# Fitting a nanobody to a methyltransferase FkbM domain-containing protein

A surface that mixes nonpolar side chains, exposed backbone and acidic groups poses a chemical problem: a binder gains from shielding the nonpolar parts from water, but pays for any polar group it buries without a partner. The site studied here, on a methyltransferase FkbM domain-containing protein from Pseudomonadota, presented that mixture across strands, loops and helices.

Target sequence: MADAGRHAIDVGANRGVWADCLARHCPGVFAFEPNPKMFAFLRDSCAANVVPSILALSDCAGEAVLRIPRTARGYSNQQASLAPRADDRFSAFGELTVTTSCLDDLDLPPCGFIKIDVEGHEAAVLRGARRLIARDRPVLLIELEQRHTGEPIEASLQSVMALGYAASFLRDGVETPIAGFDPDGDHRGRADQPGYVFNFIFRPV

Starting nanobody (VHH): QLQLVESGGGLVQAGGSMRLSCAASRNIVYDIVGWHRQAPGKQRELVAKIIGRWTDYADSVKGRFTISRDNTKNTVYLQMNSLKVEDTAVYYCAARSLENGKTYWGQGTQVTVSS

Predicted starting complex, target first:
């Protein structure tokens, strides 16, 4: 549900699937992906009105460690995460230093839609975007998973709603108000199973 | 590492036209590129910027100035029409890299508009 008159932002753009979808409906898309392998796919395949960036969005400018889990089948780049922990162990397979920035520090055009999927770093991205969100009041689409954040899903939802938003989710392709969301039944009890709800829509109130 | 070199400034009569060029040392298609100006005794102000296909202008130059980009030459232009004495300033090209978040500046080029 992108705004045709304003730009979109895709945080955690991966290979650029969402960025390409958004590009068909917006004047342009700013797509952020700090994983170099995913960024290479994004840069090389994105539409002309997509602007790719390797910056990792956070609540501060600087450097952070991006962790890319390795499985028996190779690296799981979809599960890459920023982890500002006191863990200085490096793996030849999974840790990179990346450059961080706040959305508020990038003088971006008016934004009508933001997609956020950063495997547990969503709160930091939002803290770094408070002025942009207040200025532009974009629709937010946020992947929130309790297993990644370590907080109850209810707390995560309330934090975003506190920015002046009403929350909803899709049930059988129909946008359903958050009042119909069952945290135990739809989220905690269903990770990686059919009916798992982890994508939430936030519309300004 | 990005170097920006401005050119095209000089003396022009009010009502005239001039085109500034900002040549970059690498491809800048994904950078936020802008023209700023600083008149004597005033603070530097943004005049125009371009990123991707999006452009924006200061109110004082809307309809008179046009920013454009030629990516085959790594160059950004500022076409200035209907020039006024108030447009007299040093004009600077700036680019903000979305690779490292840093802003790079050119040396500036003088534009003088005489009545």
């Amino acid at each position: 549900m992108a705004d045709a008159g304003r730009h979109a932002i895709d945080v955690g753009a991966n290979r650029g699937v969402w960025a390409d979808c958004l590009a068909r409906h917006c004047p342009g898309v700013f797509a952020f992906e700090p994983n170099p392998k995913m960024f290479a796919f994004l840069r090389d395949s994105c539409a002309a009105n997509v602007v790719p960036s390797i910056l990792a969005l956070s609540d501060c400018a600087g450097e952070a460690v991006l962790r890319i889990p390795r499985t028996a089948r190779g690296y799981s780049n979809q599960q890459a995460s920023l982890a500002p922990r006191a863990d200085d162990r490096f793996s030849a397979f999974g840790e990179l230093t990346v450059t961080t920035s706040c959305l508020d520090d990038l003088d971006l055009p008016p934004c009508g839609f933001i997609k956020i999927d950063v495997e547990g770093h969503e709160a930091a991205v939002l803290r770094g975007a408070r002025r942009l969100i207040a200025r532009d009041r974009p629709v937010l689409l946020i992947e929130l998973e309790q297993r990644h954040t370590g907080e109850p899903i209810e707390a995560s939802l309330q934090s975003v709603m506190a920015l002046g938003y009403a929350a909803s989710f899709l049930r059988d392709g129909v946008e359903t108000p958050i009042a119909g969301f069952d945290p135990d039944g739809d989220h905690r009890g269903r990770a990686d199973q059919p009916g798992y709800v982890f994508n939430f829509i936030f519309r300004p109130v | 590492q990005l170097q920006l070199v401005e050119s095209g400034g000089g003396l022009v009569q009010a009502g005239g036209s001039m085109r500034l060029s900002c040549a970059a040392s690498r491809n800048i298609v994904y950078d936020i590129v802008g023209w700023h100006r600083q008149a004597p005794g005033k603070q530097r102000e943004l005049v125009a910027k371009i990123i991707g296909r999006w452009t924006d202008y200061a109110d004082s130059v809307k309809g008179r100035f046009t920013i454009s980009r030629d990516n085959t030459k790594n160059t950004v232009y500022l076409q200035m029409n209907s020039l006024k004495v108030e447009d007299t300033a040093v004009y600077y090209c700036a680019a903000r890299s979305l690779e490292n978040g840093k802003t790079y500046w050119g040396q500036g080029t003088q534009v003088t508009v005489s009545s």

All structures and outcomes below were computed from models of the interface, not measured. Each design was made from the best one so far, called the template, and compared with it. Residues are numbered sequentially along each chain, not by an antibody scheme.

## CDR3 and the target's loops

The first design carried two replacements in the binder's CDR3 loop, R to K at position 96 and G to A at position 101. R96 had hydrogen-bonded to the backbone of target D105 and rested on L106, while G101 had grazed target L55. Upon these replacements, the complex was predicted to form more readily, and this design became the template.

K96 kept arginine's contacts, A101 settled against target L55, and binder R53 gained contact with target A48. The added methyl group may have filled a small gap, although neither replacement was tested alone.

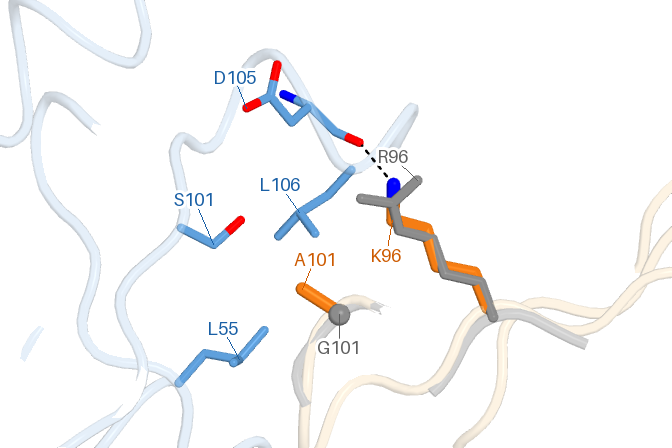
R to K at position 96 and G to A at position 101, with old side chains gray, new ones orange, and target L55, S101, D105 and L106 blue. Only one of the repeated predictions is pictured each time, with dashes for its possible hydrogen bonds; the text counts only contacts that most of the models share.

The next design combined G to D at position 52 with K to D at position 96. G52 had lightly touched target V51, and K96 had contacted target D105 and L106. Swapping in both aspartates left a far weaker predicted binder, with no reliable placement on the target. A carboxylate at 96 might have been repelled by target D105 and D107, though D52 could also have contributed.

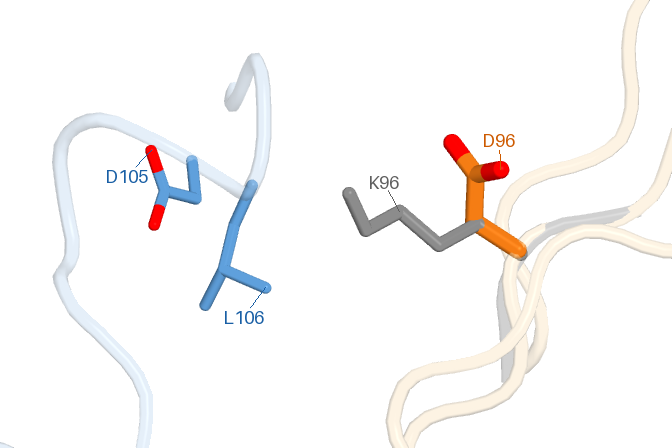
K to D at position 96, laid onto the template's pose beside target D105 and L106.

N to L at position 100 replaced an asparagine that had only brushed target L55 and T99. The binder bearing leucine was predicted to engage the target less tightly than the template did. L100 remained just as peripheral, while binder E99 gained contact with target I54 and binder R53 lost target A48. The leucine probably added nonpolar surface without burying it.

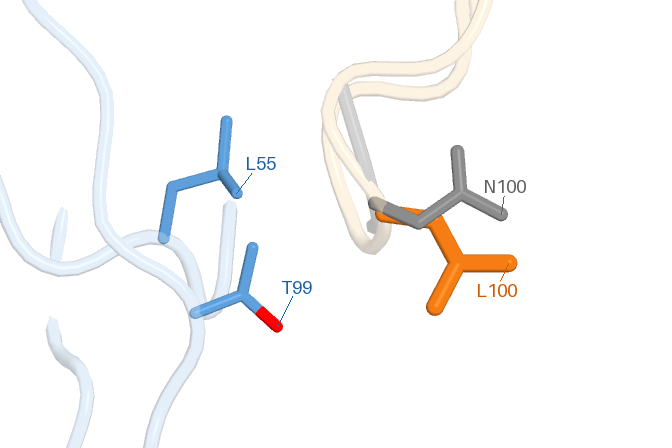
N to L at position 100, with target L55 and T99.

E to W at position 99 came together with A to Y at position 101. E99 had skimmed target I54, L55 and T99, and A101 had lain against L55. Here the pair sharply lowered predicted binding. No dependable bound arrangement emerged, perhaps because two large rings were more than this stretch of CDR3 could accommodate.

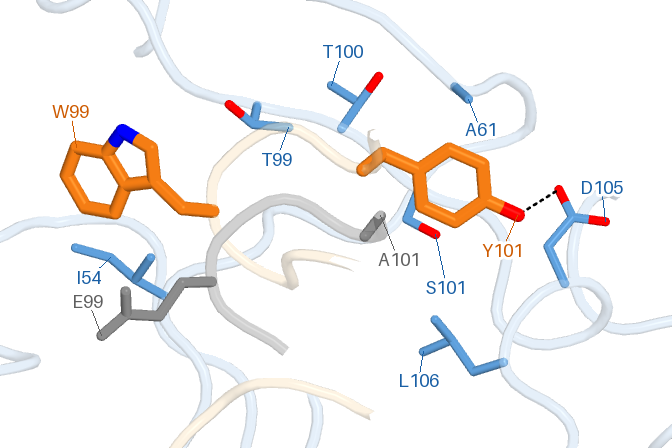
E to W at position 99 and A to Y at position 101, with target residues including I54, T99, S101 and L106.

L to V at position 98 shortened a residue that had nestled against target S53 and L106, with its backbone hydrogen-bonded to S53. The effect on predicted binding was severely detrimental, and the complex could not be modelled with confidence. Valine is also nonpolar, but it branches closer to the backbone and reaches less far, so shape probably mattered as well as hydrophobicity.

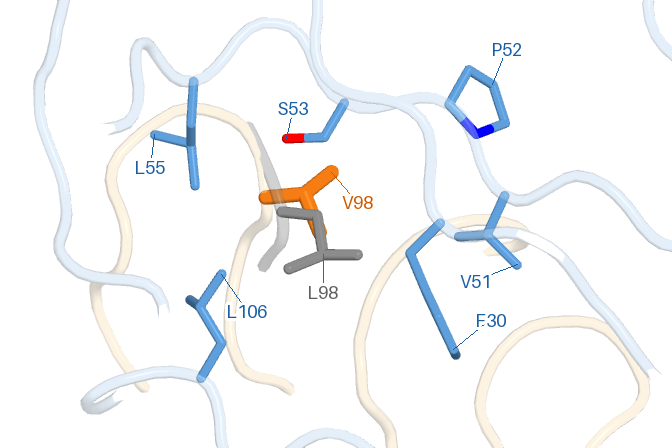
L to V at position 98, with target F30, V51, P52, S53, L55 and L106.

## CDR2 and the target's strands

In CDR2, K to Q at position 49 replaced a lysine that had formed a salt bridge with target D107 and a hydrogen bond to its backbone. Upon this replacement, the modelled complex formed less readily. Q49 hardly reached D107, and binder R53 lost target A48. The shorter, neutral amide apparently could not stand in for either of lysine's interactions.

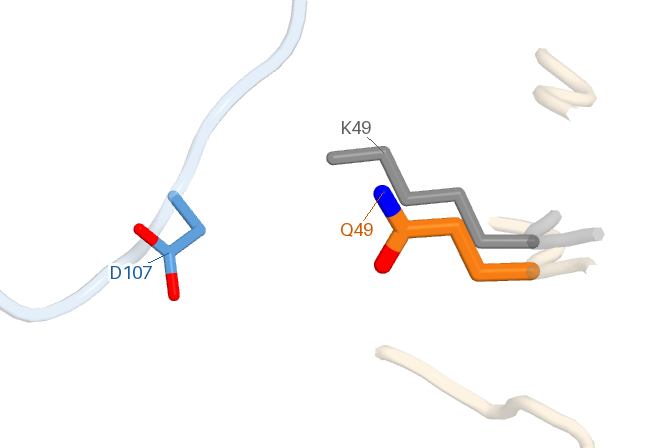
K to Q at position 49, with target D107.

L to Y at position 98 put a ring where leucine had met target S53 and L106. Swapping in tyrosine left the nanobody a weaker predicted binder. Y98 kept the backbone hydrogen bond and lay against target S53 and F39, but no longer against L106. The new aromatic contact seemingly did not make up for leucine's fit.

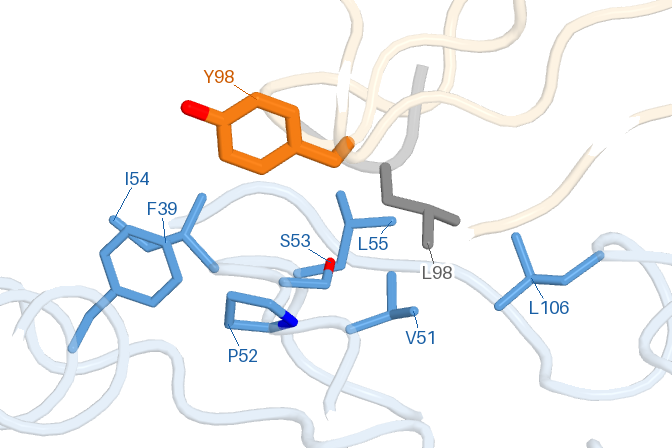
L to Y at position 98, with target residues including F39, S53 and L106.

G to Y at position 52 added a large side chain where glycine had made only glancing contact with target V51. This binder was expected to engage the target less tightly than the template did. Y52 touched target A48, N49 and V51 and hydrogen-bonded to the A48 backbone, while binder R53 lost its contact with A48. The added contacts did not explain the decline; the loop may have needed glycine's small size or backbone freedom.

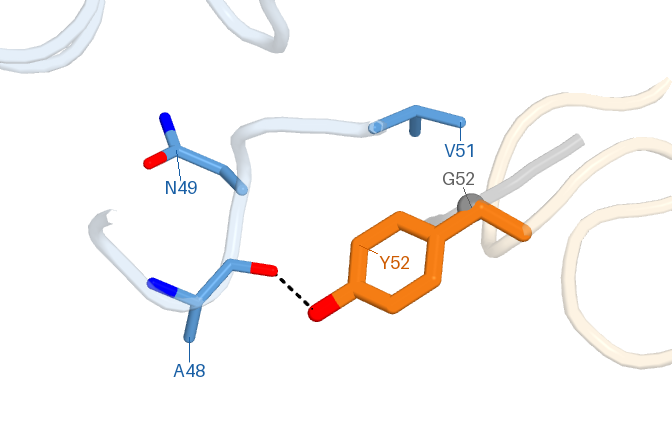
G to Y at position 52, with target A48, N49 and V51.

Y to M at position 30, in CDR1, was paired with K to R at position 96. Y30 had covered target V51 and P52, and K96 had met target L106 and the D105 backbone. Here the replacements greatly lowered computed binding and left the binder's position uncertain. Because the starting design had accommodated R96, loss of the ring at 30 was the likelier cause, though it was not isolated.

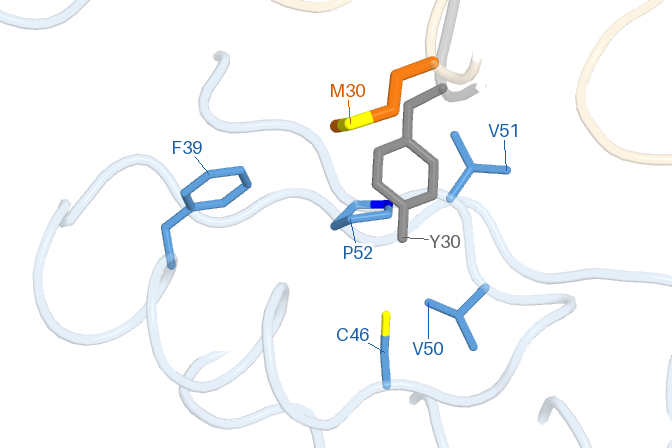
Y to M at position 30, with target F39, C46, V50, V51 and P52.

## Around the target's exposed backbone

E to N at position 99 exchanged a glutamate loosely touching target I54, L55 and T99 for a shorter, uncharged residue. The effect on predicted binding was about neutral, and the template was retained. N99 sat more closely against I54, but neither that contact nor the lost charge appeared to matter much.

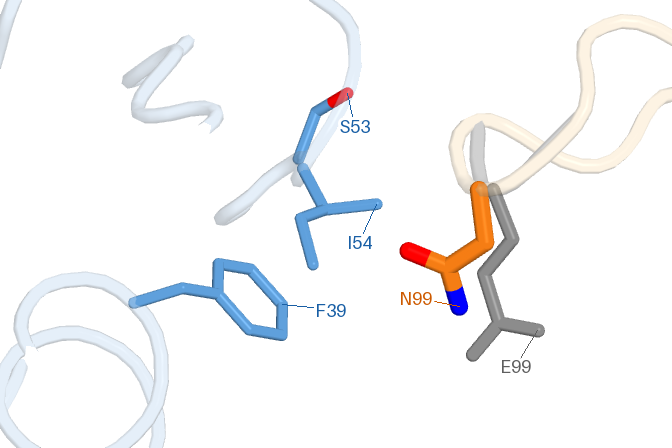
E to N at position 99, with target F39, S53 and I54.

K to R at position 49 revisited the lysine that had bonded to both the side chain and backbone of target D107. With arginine, the complex was predicted to form about as readily, and K49 stayed. R49 kept the backbone hydrogen bond without the salt bridge, and binder R53 lost target A48. Set beside the glutamine result, this suggested that reaching the backbone, or keeping a positive charge nearby, mattered more than the salt bridge itself.

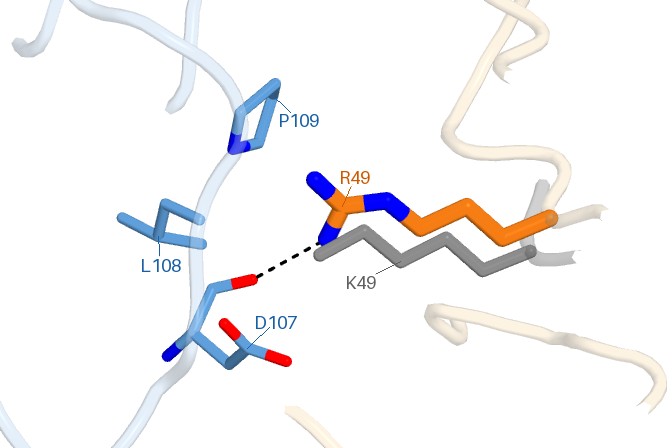
K to R at position 49, with target D107, L108 and P109.

Another design joined K to R at position 96 with L to V at position 98. Both old residues had leaned on target L106, with K96 also bonded to target D105 and L98 to target S53. Swapping in this pair left a much weaker predicted binder, without a trustworthy bound structure. V98 alone had been similarly damaging, so it probably accounted for the loss, and arginine offered no rescue.

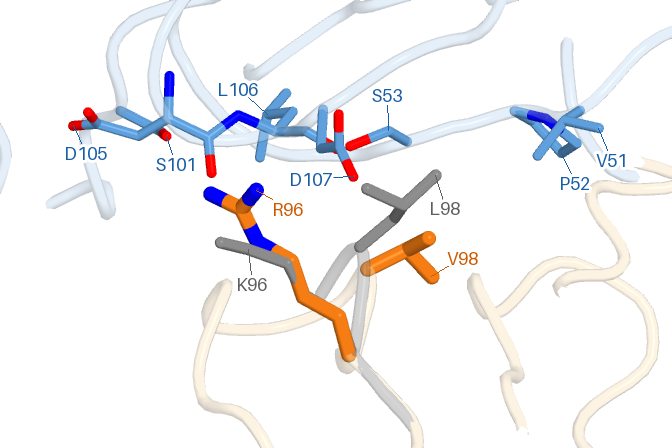
K to R at position 96 and L to V at position 98, laid onto the template's pose near target residues including S53, D105, L106 and D107.

Y to H at position 30 was combined with E to N at position 99. Y30 had rested on target V51 and P52, while E99 had been at the fringe of target I54, L55 and T99. The binder bearing both was predicted to engage the target more tightly, and it became the template.

H30 preserved tyrosine's contacts, and N99 lay against target I54 and hydrogen-bonded to its backbone. Binder L98 gained target F30, while binder R53 lost target A48. Since N99 alone had been neutral, the gain likely came from the smaller ring at 30 or from the two replacements acting together.

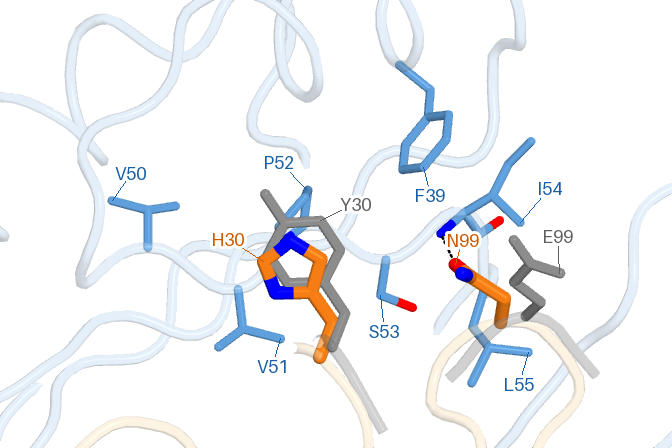
Y to H at position 30 and E to N at position 99, with target residues including V51, P52, S53 and I54.

## The nonpolar patch and its surroundings

I to F at position 32 accompanied I to A at position 51. I32 had grazed target L106, D107 and L108, whereas I51 had fitted against target F30, V51 and P109. Here the replacements lowered predicted binding steeply.

F32 reached target F30 and L108, but A51 retained only F30. Binder L98 lost its own contact with F30, and binder R53 picked up target N49. Bulk added at one position apparently could not replace bulk removed at another, and the phenyl ring may have intruded on L98.

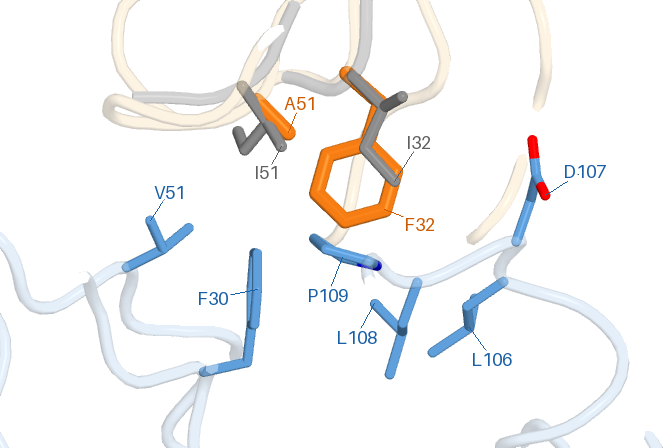
I to F at position 32 and I to A at position 51, with target residues including F30, V51, L108 and P109.

W to F at position 54 was tried with L to D at position 98. W54 had spanned target H7, P109 and P110. In this template, L98 had contacted target F30, L106 and L108 while keeping its backbone bond to S53. The effect on modelled binding was strongly detrimental, and no convincing complex emerged. Burying a carboxylate among nonpolar residues would plausibly have been costly, though the smaller ring at 54 may have added to the loss.

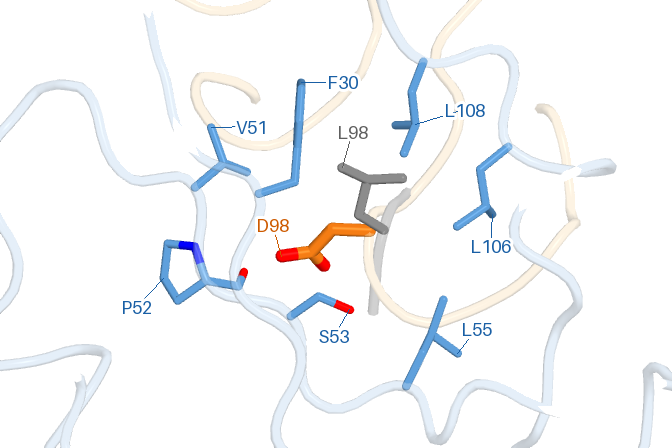
L to D at position 98, laid onto the template's pose near target residues including F30, S53, L106 and L108.

S to D at position 97 changed a serine that had made no consistent contact with the target. Upon this replacement, the complex was predicted to form more readily, and D97 was carried into the template. The aspartate made no consistent contact either, so direct interactions did not explain the gain. An influence on the shape of CDR3 was one possibility.

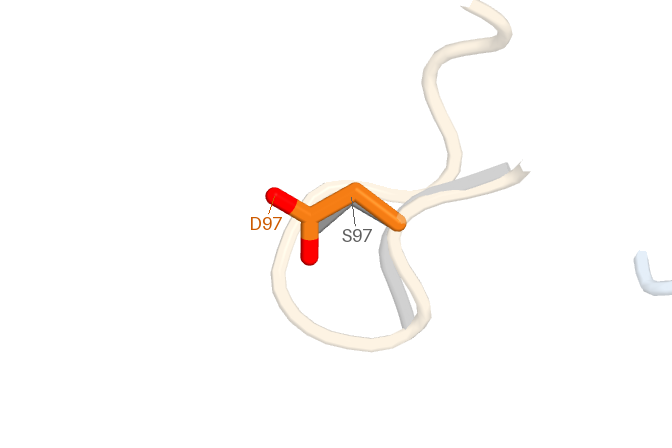
S to D at position 97, with no target residue near enough to be drawn.

K to H at position 49 came with A to L at position 101. By this stage K49 only brushed target D107, and A101 lightly touched target L55, S101 and L106. Swapping in the pair left a far weaker predicted binder.

L101 pressed against those same neighbors, while H49 merely grazed target P109. Binder K96 lost its hydrogen bond to target D105, binder L98 lost target L106, and binder H30 traded contact with target V51 for a hydrogen bond to the V50 backbone. The larger residue at 101 may have displaced established contacts, although its effect could not be separated from that of H49.

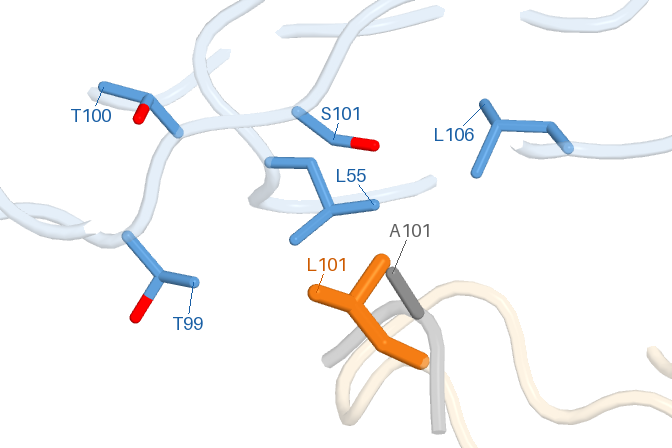
A to L at position 101, with target L55, T99, T100, S101 and L106.

L to S at position 98 was paired with A to M at position 101. L98 had sat among target F30, L106 and L108 and bonded to S53, while A101 had skirted target L55, S101 and L106. The binder bearing both was predicted to engage the target far less tightly than the template did, and its placement was unresolved. Small, polar serine probably left the nonpolar patch uncovered, and methionine may have added crowding.

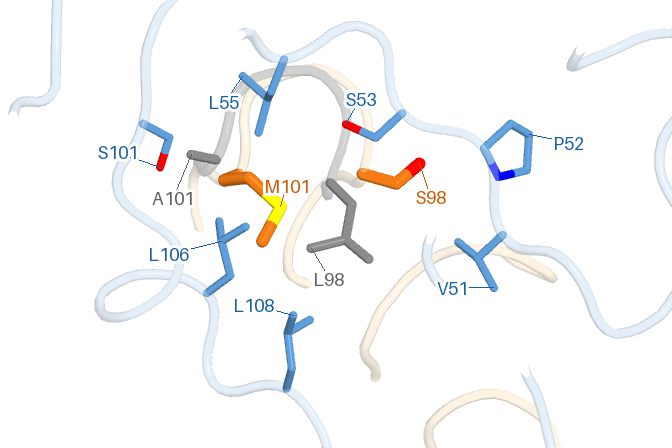
L to S at position 98 and A to M at position 101, laid onto the template's pose near target residues including S53, L55, L106 and L108.

## The assembled interface

The best design overall carried Y to H at position 30, R to K at position 96, S to D at position 97, E to N at position 99 and G to A at position 101. Its predicted binding was far better than that of the starting nanobody, and its interface was modelled with confidence.

Final sequence: QLQLVESGGGLVQAGGSMRLSCAASRNIVHDIVGWHRQAPGKQRELVAKIIGRWTDYADSVKGRFTISRDNTKNTVYLQMNSLKVEDTAVYYCAAKDLNNAKTYWGQGTQVTVSS

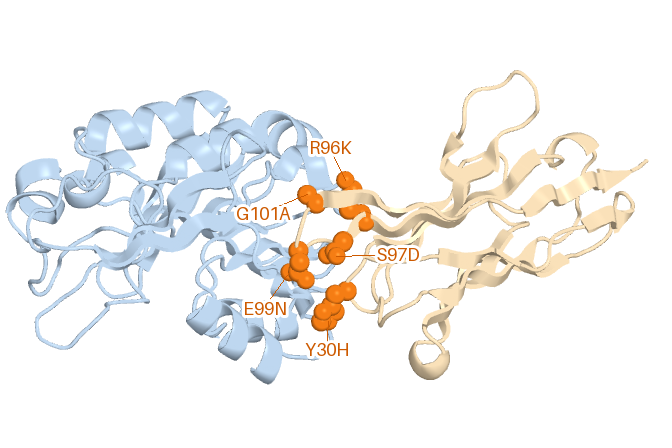
The whole final complex, with the target pale blue, the binder pale orange and the side chains that differ from the start as orange spheres.

The predictions favored a closely fitted nonpolar center. Binder L98 covered target F30, L106 and L108 while its backbone bonded to S53, and every design that replaced it fared worse. Binder I32 met target L108, binder I51 met target F30, V51 and P109, and binder W54 met target H7, P109 and P110. The case for keeping these three hydrophobic residues was less direct, because they were changed only in pairs of replacements.

Around that center, the predictions favored a ring at binder position 30, with histidine over target V51 and P52, and polar side chains able to reach the target's backbone. Binder N99 bonded to target I54, and binder K96 bonded to target D105 while forming a salt bridge with D107. They also favored lysine or arginine at binder position 49, glycine at 52, aspartate at 97 and alanine at 101.

The predicted choices to avoid were shorter, polar or aromatic residues at 98, glutamine at 49, tyrosine at 52 and leucine at 100. On the weaker evidence of paired replacements, the predictions also disfavored an acidic residue at 96 and bulky side chains at 99 or 101.